Scientist: How does a small helical binder cover a patch of aromatic and aliphatic side chains while also satisfying the lysines and arginines around it? That is the problem posed by this ATP cone domain-containing protein from an unclassified Sphingobacterium.

The target sequence is MLVKKYSGELVPFNSDSLRHSLTRSGANNEQVEKVYTQIKEKLFDGISTRELYQLAFEALKSQRNSFAARYSLKKHFVN

The starting binder, 73 residues long, is MTLEEIKEEIKRRFEEAKKEIKEETGIDVDDFLDEFEDEAMRELDENEDDIDEAFSIFRQVTIDLQFFKDFLQ

Here is the predicted structure of the unmutated complex.
């Protein structure tokens, strides 16, 4: 899977880095898989970095509303 | 830090991230980051009597901003 950088350079998509970044953002394993799957389902060869950013933003935004967990780790437990 | 000081720092961090992302990538993500900022402010307003929660929200904002910077690199 190749990503087209703003410079025009094509580089491999790093799925491991995406997973690690999501885990560092406080998502549990189930949430990481949901966000990762949402992004991966919409990936295509030659996708631009802007399009990737949009996919990641929309996935995190969608999960952020159900991610009461991110700020609820202090107030509520999330499954 | 007070709740107002936390809010001001969050605003500053979002502005800095918008500039850094544009400088590093050439991509304008202001609309995306503005929406995240609005949600963070809403969460702060919903928890204005809980300073520990405000710090938790602030930490999460910092992590999210670093994620977006790393994701595009």
């Amino acid at each position: 899977m190749l990503v087209k950088k703003y410079s025009g350079e094509l580089v491999p998509f790093n799925s491991d880095s995406l997973r690690h970044s999501l885990t560092r953002s406080g998502a549990n394993n189930e949430q990481v898989e949901k966000v990762y799957t949402q992004i991966k389902e919409k990936l295509f060869d030659g996708i631009s970095t802007r399009e990737l950013y949009q996919l990641a933003f929309e996935a995190l935004k969608s999960q952020r509303n159900s991610f009461a967990a991110r700020y609820s780790l202090k107030k509520h437990f999330v499954n | 830090m007070t709740l107002e000081e936390i809010k001001e720092e969050i605003k500053r961090r979002f502005e800095e991230a918008k500039k850094e992302i544009k400088e590093e990538t050439g991509i304008d993500v202001d609309d995306f980051l503005d929406e995240f900022e609005d949600e963070a402010m809403r969460e702060l307003d919903e928890n204005e009597d809980d300073i520990d929660e405000a710090f938790s929200i602030f930490r999460q904002v910092t992590i999210d901003l670093q994620f977006f910077k790393d994701f595009l690199q």

Colleague: All the structures and outcomes here are computed, and none is measured. Mutations are always in the binder, and the residues they touch are the target's.

Scientist: The first candidate has Phe36 to Leu and Glu39 to Met in helix 2, and Phe68 to Leu in helix 3. Both phenylalanines touch target Phe57, Phe68 also meets Tyr53 and Leu60, and Glu39 grazes Arg64 and Asn65. Should I expect binding to change?

Colleague: Yes, greatly for the better in the prediction, so this becomes the parent sequence. Leu36 reaches target Phe57, Leu60 and Lys61, Met39 lies against Lys61 and Arg64, and Leu68 keeps Phe57 and Leu60. Aliphatic chains may fit here more easily, though no single mutation can take the credit.

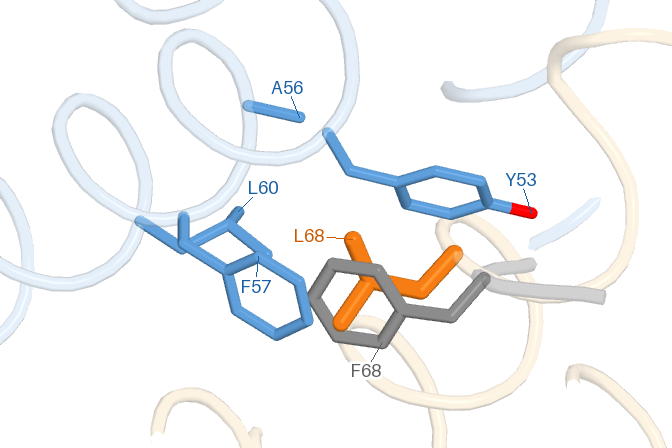
Phe68 to Leu by target Tyr53, Phe57 and Leu60, with the old side chain gray, the new one orange and target residues blue. Dashes in these pictures mark polar contacts in a single prediction; the discussion ignores those that don't recur across predictions.

Scientist: Suppose we have Val29 to Tyr, Glu35 to Gly and Gln66 to Asp. Loop residue Val29 touches target Tyr53 and Phe57, Glu35 pairs with Lys61, and Gln66 touches Ser25. Is this predicted to be a poorer binder?

Colleague: Yes, a far poorer one is predicted, with no reliable placement. Glycine cannot form the salt bridge and may loosen helix 2.

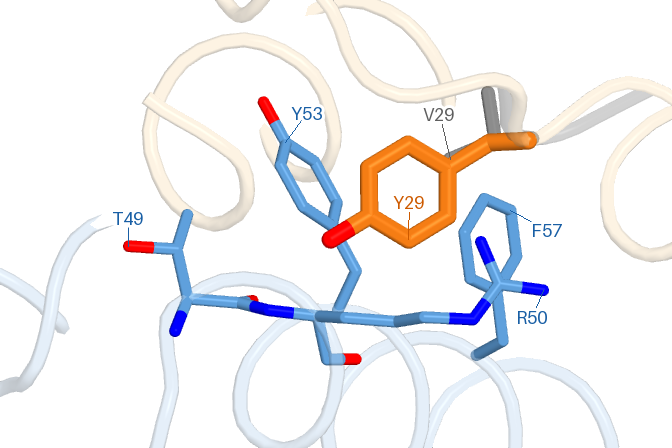
Val29 to Tyr, overlaid on the earlier pose, near target Tyr53 and Phe57.

Scientist: Take Glu53 to Asp, Arg59 to Glu, Gln60 to Phe and Leu68 to Asn, all in helix 3. Glu53 touches target Tyr71, Arg59 has no steady partner, Gln60 hydrogen-bonds to Gln31, and Leu68 contacts Phe57 and Leu60. Would they be expected to raise or lower binding?

Colleague: Lower it sharply, most likely, and the modelled pose is uncertain. Polar asparagine probably suits that greasy patch badly.

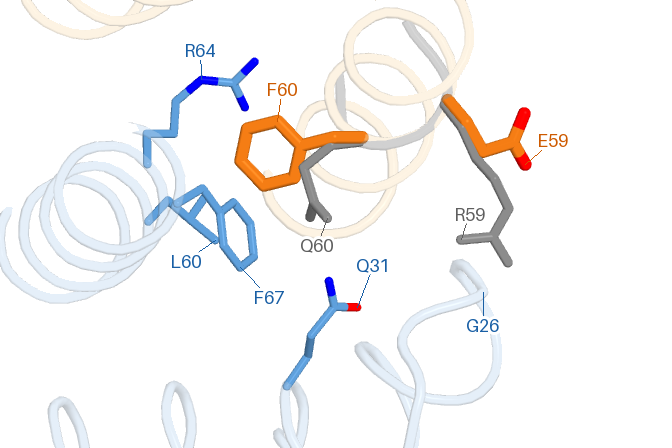
Gln60 to Phe and Arg59 to Glu, overlaid on the earlier pose, near target Gly26 and Gln31.

Scientist: With Glu35 to Val, Gln66 to Lys and Phe71 to Ile, is predicted binding stronger or weaker? Glu35 pairs with target Lys61, Gln66 meets Ser25, and Phe71 covers Leu18, Leu52, Tyr53 and Ala56.

Colleague: Much weaker, by prediction, without a trustworthy pose. Losing the Lys61 salt bridge is again a suspect.

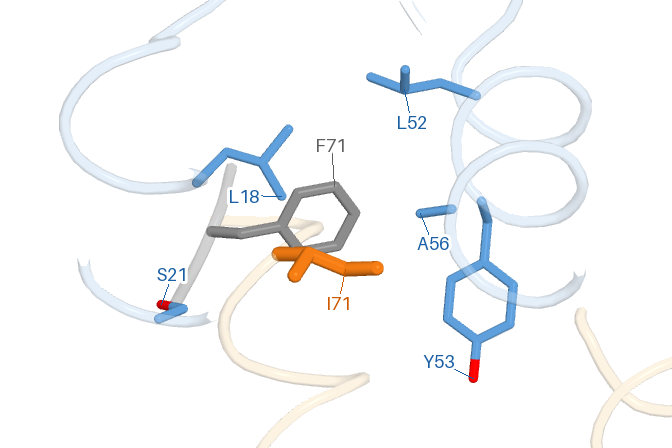
Phe71 to Ile among target Leu18, Leu52, Tyr53 and Ala56.

Scientist: Say whether Ile21 to Val, Glu35 to Lys, Glu43 to Leu and Glu46 to Lys raise predicted binding. Ile21, in helix 1, touches target Tyr53. The glutamates pair with Lys61, pair with Arg64 and graze Lys75, respectively.

Colleague: They don't; predicted binding plunges and no pose is convincing. Helix 2 trades acids for bases opposite a positive surface, which probably repels it.

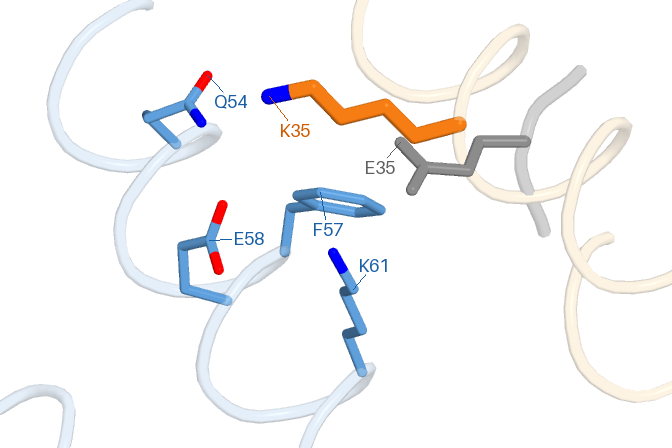
Glu35 to Lys near target Phe57 and Lys61.

Scientist: Should I expect Asp28 to Ser, Met39 to Glu and Gln60 to Met to leave binding intact? Asp28 has no regular contact, Met39 rests on target Lys61 and Arg64, and Gln60 bonds to Gln31.

Colleague: They change it, much for the worse, and the predicted docking is unreliable. Losing both Met39's packing and Gln60's amide may be responsible.

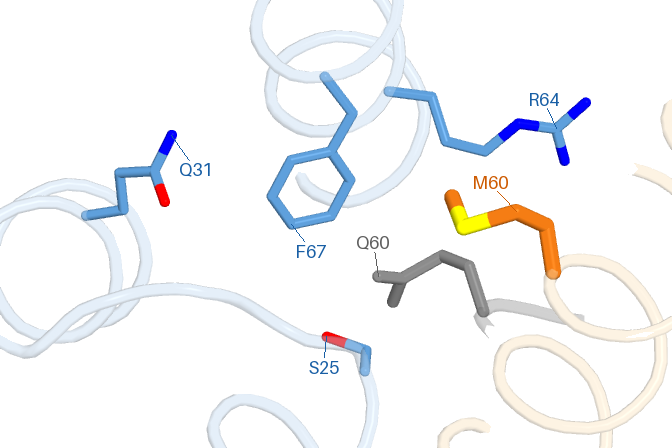
Gln60 to Met near target Gln31 and Arg64.

Scientist: Suppose Val29 to Leu, Met39 to Leu, Gln60 to Arg and Phe67 to Arg are present. The first three have the contacts we've discussed, and Phe67 nestles among target Leu18, Leu22, Ile39 and Leu60. Poorer?

Colleague: Yes, far poorer as modelled, with no dependable pose. Burying arginine's charge in that hydrophobic pocket is likely costly.

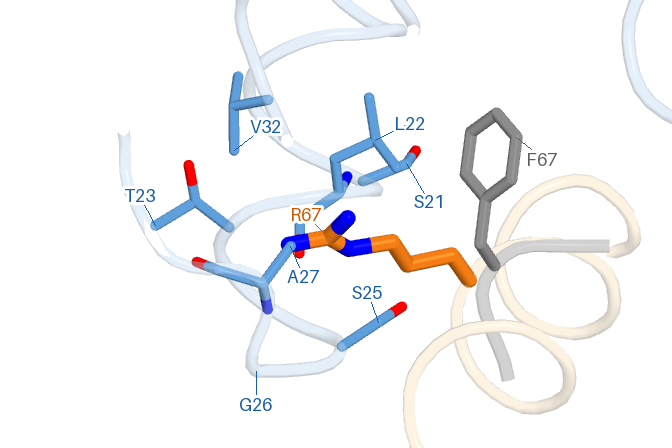
Phe67 to Arg, overlaid on the earlier pose, near target Leu22 and Ser25.

Scientist: Would Glu43 to Asn and Leu68 to Asp be predicted to raise or lower binding? Glu43 pairs with target Arg64, and Leu68 touches Phe57 and Leu60.

Colleague: Lower it steeply, most likely, leaving no credible modelled pose. A salt bridge is removed and a charge faces nonpolar surface, and either could hurt.

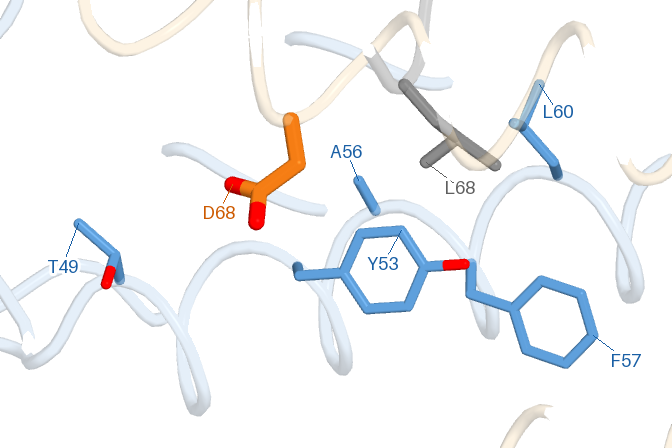
Leu68 to Asp near target Phe57 and Leu60.

Scientist: What about Ile27 to Val with Gln66 to Lys? Ile27, in the first loop, touches target Thr49, Arg50 and Tyr53, while Gln66 touches Ser25. Stronger or weaker?

Colleague: Stronger, by prediction, and it becomes the parent sequence. Val27 keeps Thr49 and Arg50, Lys66 keeps Ser25, and binder Asp31 gains a salt bridge to target Arg50. The smaller valine may let that region settle closer.

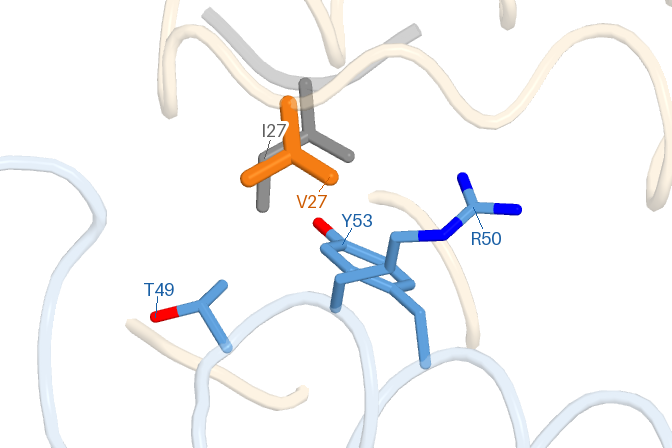
Ile27 to Val beside target Thr49, Arg50 and Tyr53.

Scientist: Say whether Met39 to Leu, Asn47 to Lys and Leu72 to Met raise modelled binding. Met39 touches target Lys61 and Arg64, Asn47 hydrogen-bonds to Tyr71, and Leu72, in the tail, meets Phe13, Leu52 and Tyr53.

Colleague: They don't; predicted binding is flat, so the parent sequence stays. The Arg64 and Phe13 contacts and the hydrogen bond go, but the remaining packing apparently suffices.

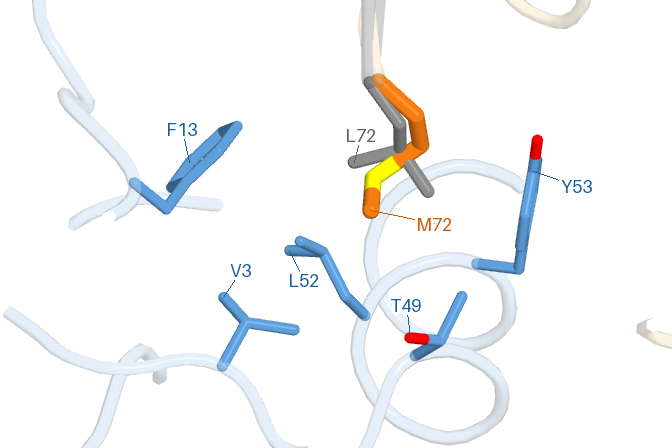
Leu72 to Met near target Phe13, Leu52 and Tyr53.

Scientist: Should I expect Ile57 to Val and Ile63 to Leu, in helix 3, to change binding? Ile57 brushes target Arg64, and Ile63 lies on Ser25, Gly26 and Ala27.

Colleague: Yes, much for the worse in the model. Leu63 loses Ala27, binder Glu43 and Gln60 lose their polar bonds, and Lys66 approaches the like-charged target Arg24. Altered branching may shift the helix.

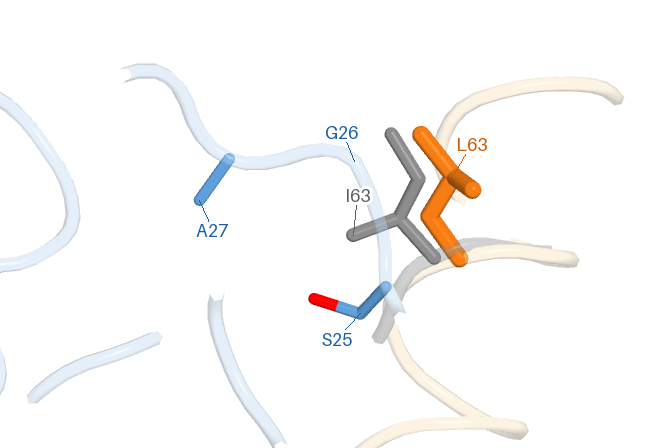
Ile63 to Leu against target Ser25, Gly26 and Ala27.

Scientist: Suppose we make Val29 to Ile, Glu53 to Met, Lys66 to Arg and Phe71 to Ile. The first three touch target Tyr53, Tyr71 and Ser25, respectively, and Phe71 covers Leu18, Leu52, Tyr53 and Ala56. Poorer?

Colleague: No, a better binder is predicted, and it is the new parent sequence. Those contacts persist except for Ala56, and binder Asp70 gains a hydrogen bond to target Ser21. The cause is unclear, but Ile71 is evidently acceptable, which strengthens the suspicion about Glu35 to Val earlier.

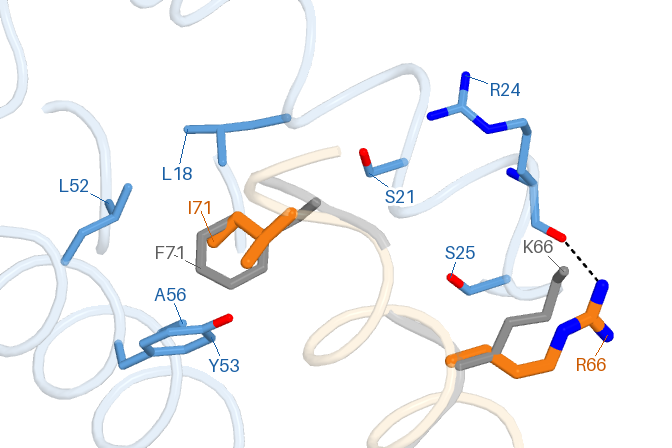
Phe71 to Ile and Lys66 to Arg near target Leu18, Ser25 and Tyr53.

Scientist: Would Phe32 to Ser, Asp50 to Ala, Arg66 to Ile and Ile71 to Val be expected to raise or lower binding? Phe32 spans target Arg50, Tyr53, Gln54 and Phe57. Asp50 bonds to Tyr71, Arg66 touches Ser25, and Ile71 meets Leu18, Leu52 and Tyr53.

Colleague: Lower it greatly, the prediction says. In the model, Ser32 hydrogen-bonds to Tyr53 but packs only against Phe57, Ala50 loses its partner, and Val71 loses Leu18. Reduced hydrophobic coverage is a plausible cause.

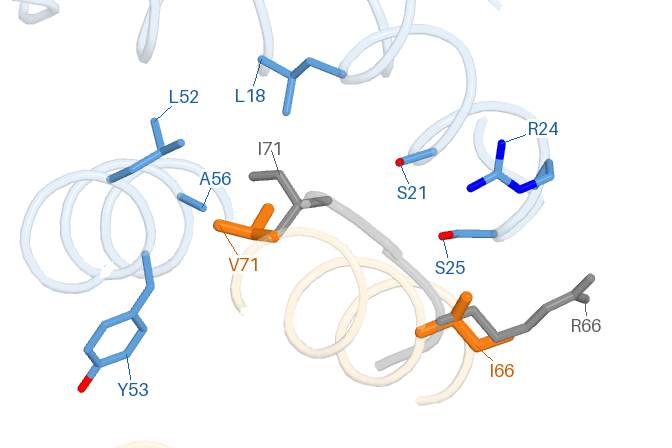
Ile71 to Val and Arg66 to Ile near target Leu18, Ser25 and Tyr53.

Scientist: With Phe32 to Leu, Leu36 to Phe, Met53 to Leu and Asp70 to Gly, is computed binding stronger or weaker? Phe32 and Leu36 share target Phe57, Met53 touches Tyr71, and Asp70 bonds to Ser21 and Arg24.

Colleague: Weaker, by prediction. Phe36 adds contacts with Leu60 and Lys61, but Leu32 loses Arg50 and Gly70 loses the Arg24 salt bridge, which may outweigh the gain.

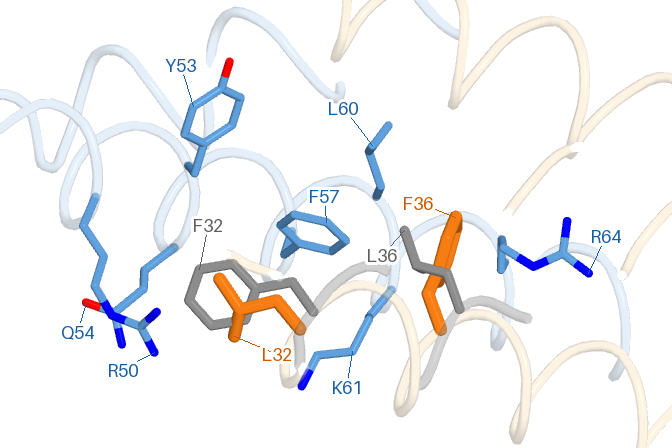
Phe32 to Leu and Leu36 to Phe around target Phe57.

Scientist: Say whether Thr25 to Gln, Arg66 to Lys and Leu72 to Phe raise predicted binding. Thr25, in helix 1, grazes target Tyr6 and Tyr53, Arg66 touches Ser25, and Leu72 meets Thr49, Leu52 and Tyr53.

Colleague: They do in the prediction, giving a new parent sequence. Gln25 hydrogen-bonds to target Lys5, and Phe72 adds Val3 and Phe13. Both longer side chains reach the target's strands, which probably helps.

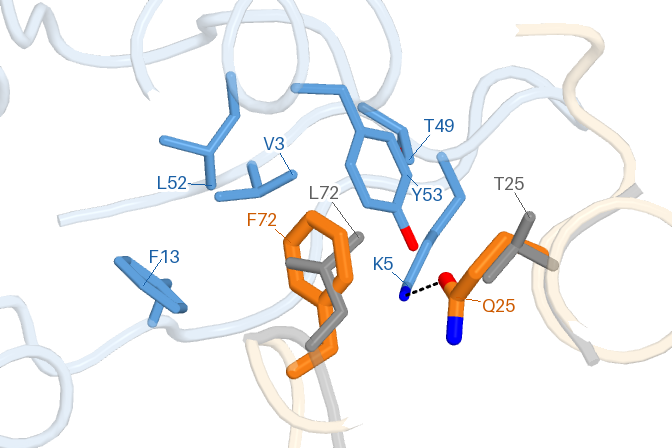
Leu72 to Phe and Thr25 to Gln near target Val3, Lys5 and Phe13.

Scientist: Are Phe32 to Leu, Val61 to Ser and Gln73 to Asn expected to leave binding intact? Phe32 still spans target Arg50, Tyr53, Gln54 and Phe57, while Val61 skims Arg64 and Gln73 skims Arg24.

Colleague: They leave it about intact as modelled, and the parent sequence stays. Leu32 keeps those contacts and Ser61 hydrogen-bonds to Arg64. Position 32 seems not to require a ring.

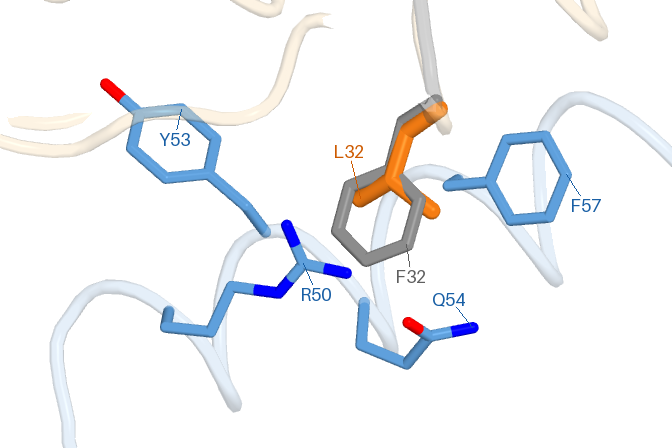
Phe32 to Leu against target Arg50, Tyr53, Gln54 and Phe57.

Scientist: Suppose Leu36 to Asp, Asn47 to Gln and Ile71 to Val are present. Leu36 touches target Phe57, Asn47 grazes Tyr71, and Ile71 meets Leu18 and Tyr53. Poorer?

Colleague: Yes, much poorer in the prediction. Asp36 puts a charge against Phe57, and Val71 makes only glancing contacts. Both probably weaken the hydrophobic core of the interface.

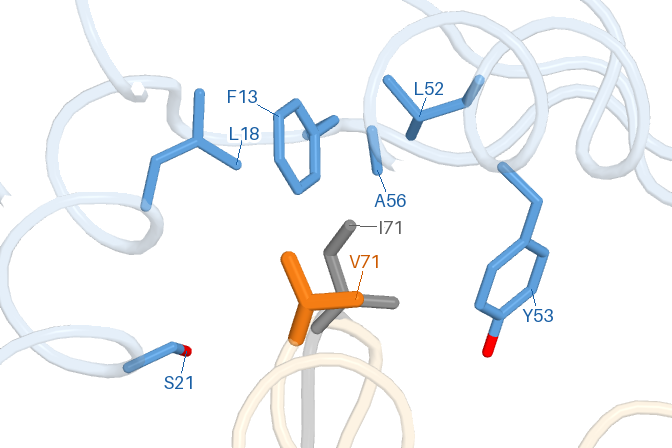
Ile71 to Val near target Leu18 and Tyr53.

Scientist: Which design is best overall?

Colleague: The candidate that introduces Gln25 and Phe72, predicted to bind far better than the start, with a confidently modelled interface. Its sequence is MTLEEIKEEIKRRFEEAKKEIKEEQGVDIDDFLDELEDMAMRELDENEDDIDMAFSIFRQVTIDLKFLKDIFQ

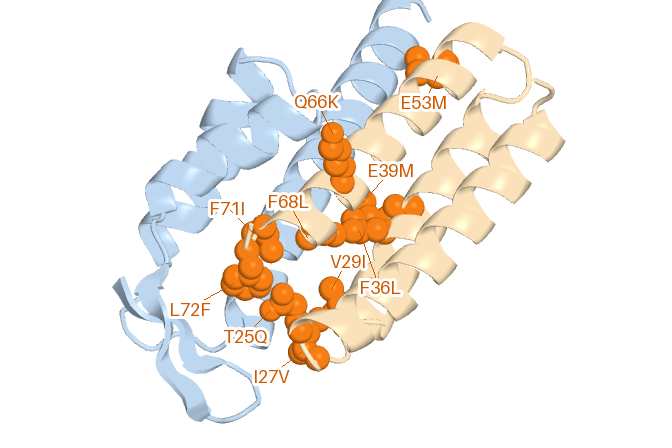
The final complex, with the target pale blue, the binder pale orange and side chains that differ from the start as orange spheres.

Scientist: So what does this target want?

Colleague: The predictions favor a hydrophobic center. Binder Phe67 fills the pocket by target Leu18 and Leu22, while Phe or Leu at 32 and leucines at 36 and 68 cover the Phe57 and Leu60 patch. Ile63 fits the turn at target Gly26, Ile71 meets Leu18, and Phe72 reaches the strands.

At the rim, they favor binder acids at 31, 35, 43 and 64 facing target Arg50, Lys61 and Arg64, and glutamines at 25 and 60 for hydrogen bonds. They disfavor polar or charged residues in the center, shrinking position 71 to valine, and giving up Glu35 or Gln60, although each of those lessons comes from mutations made in combination.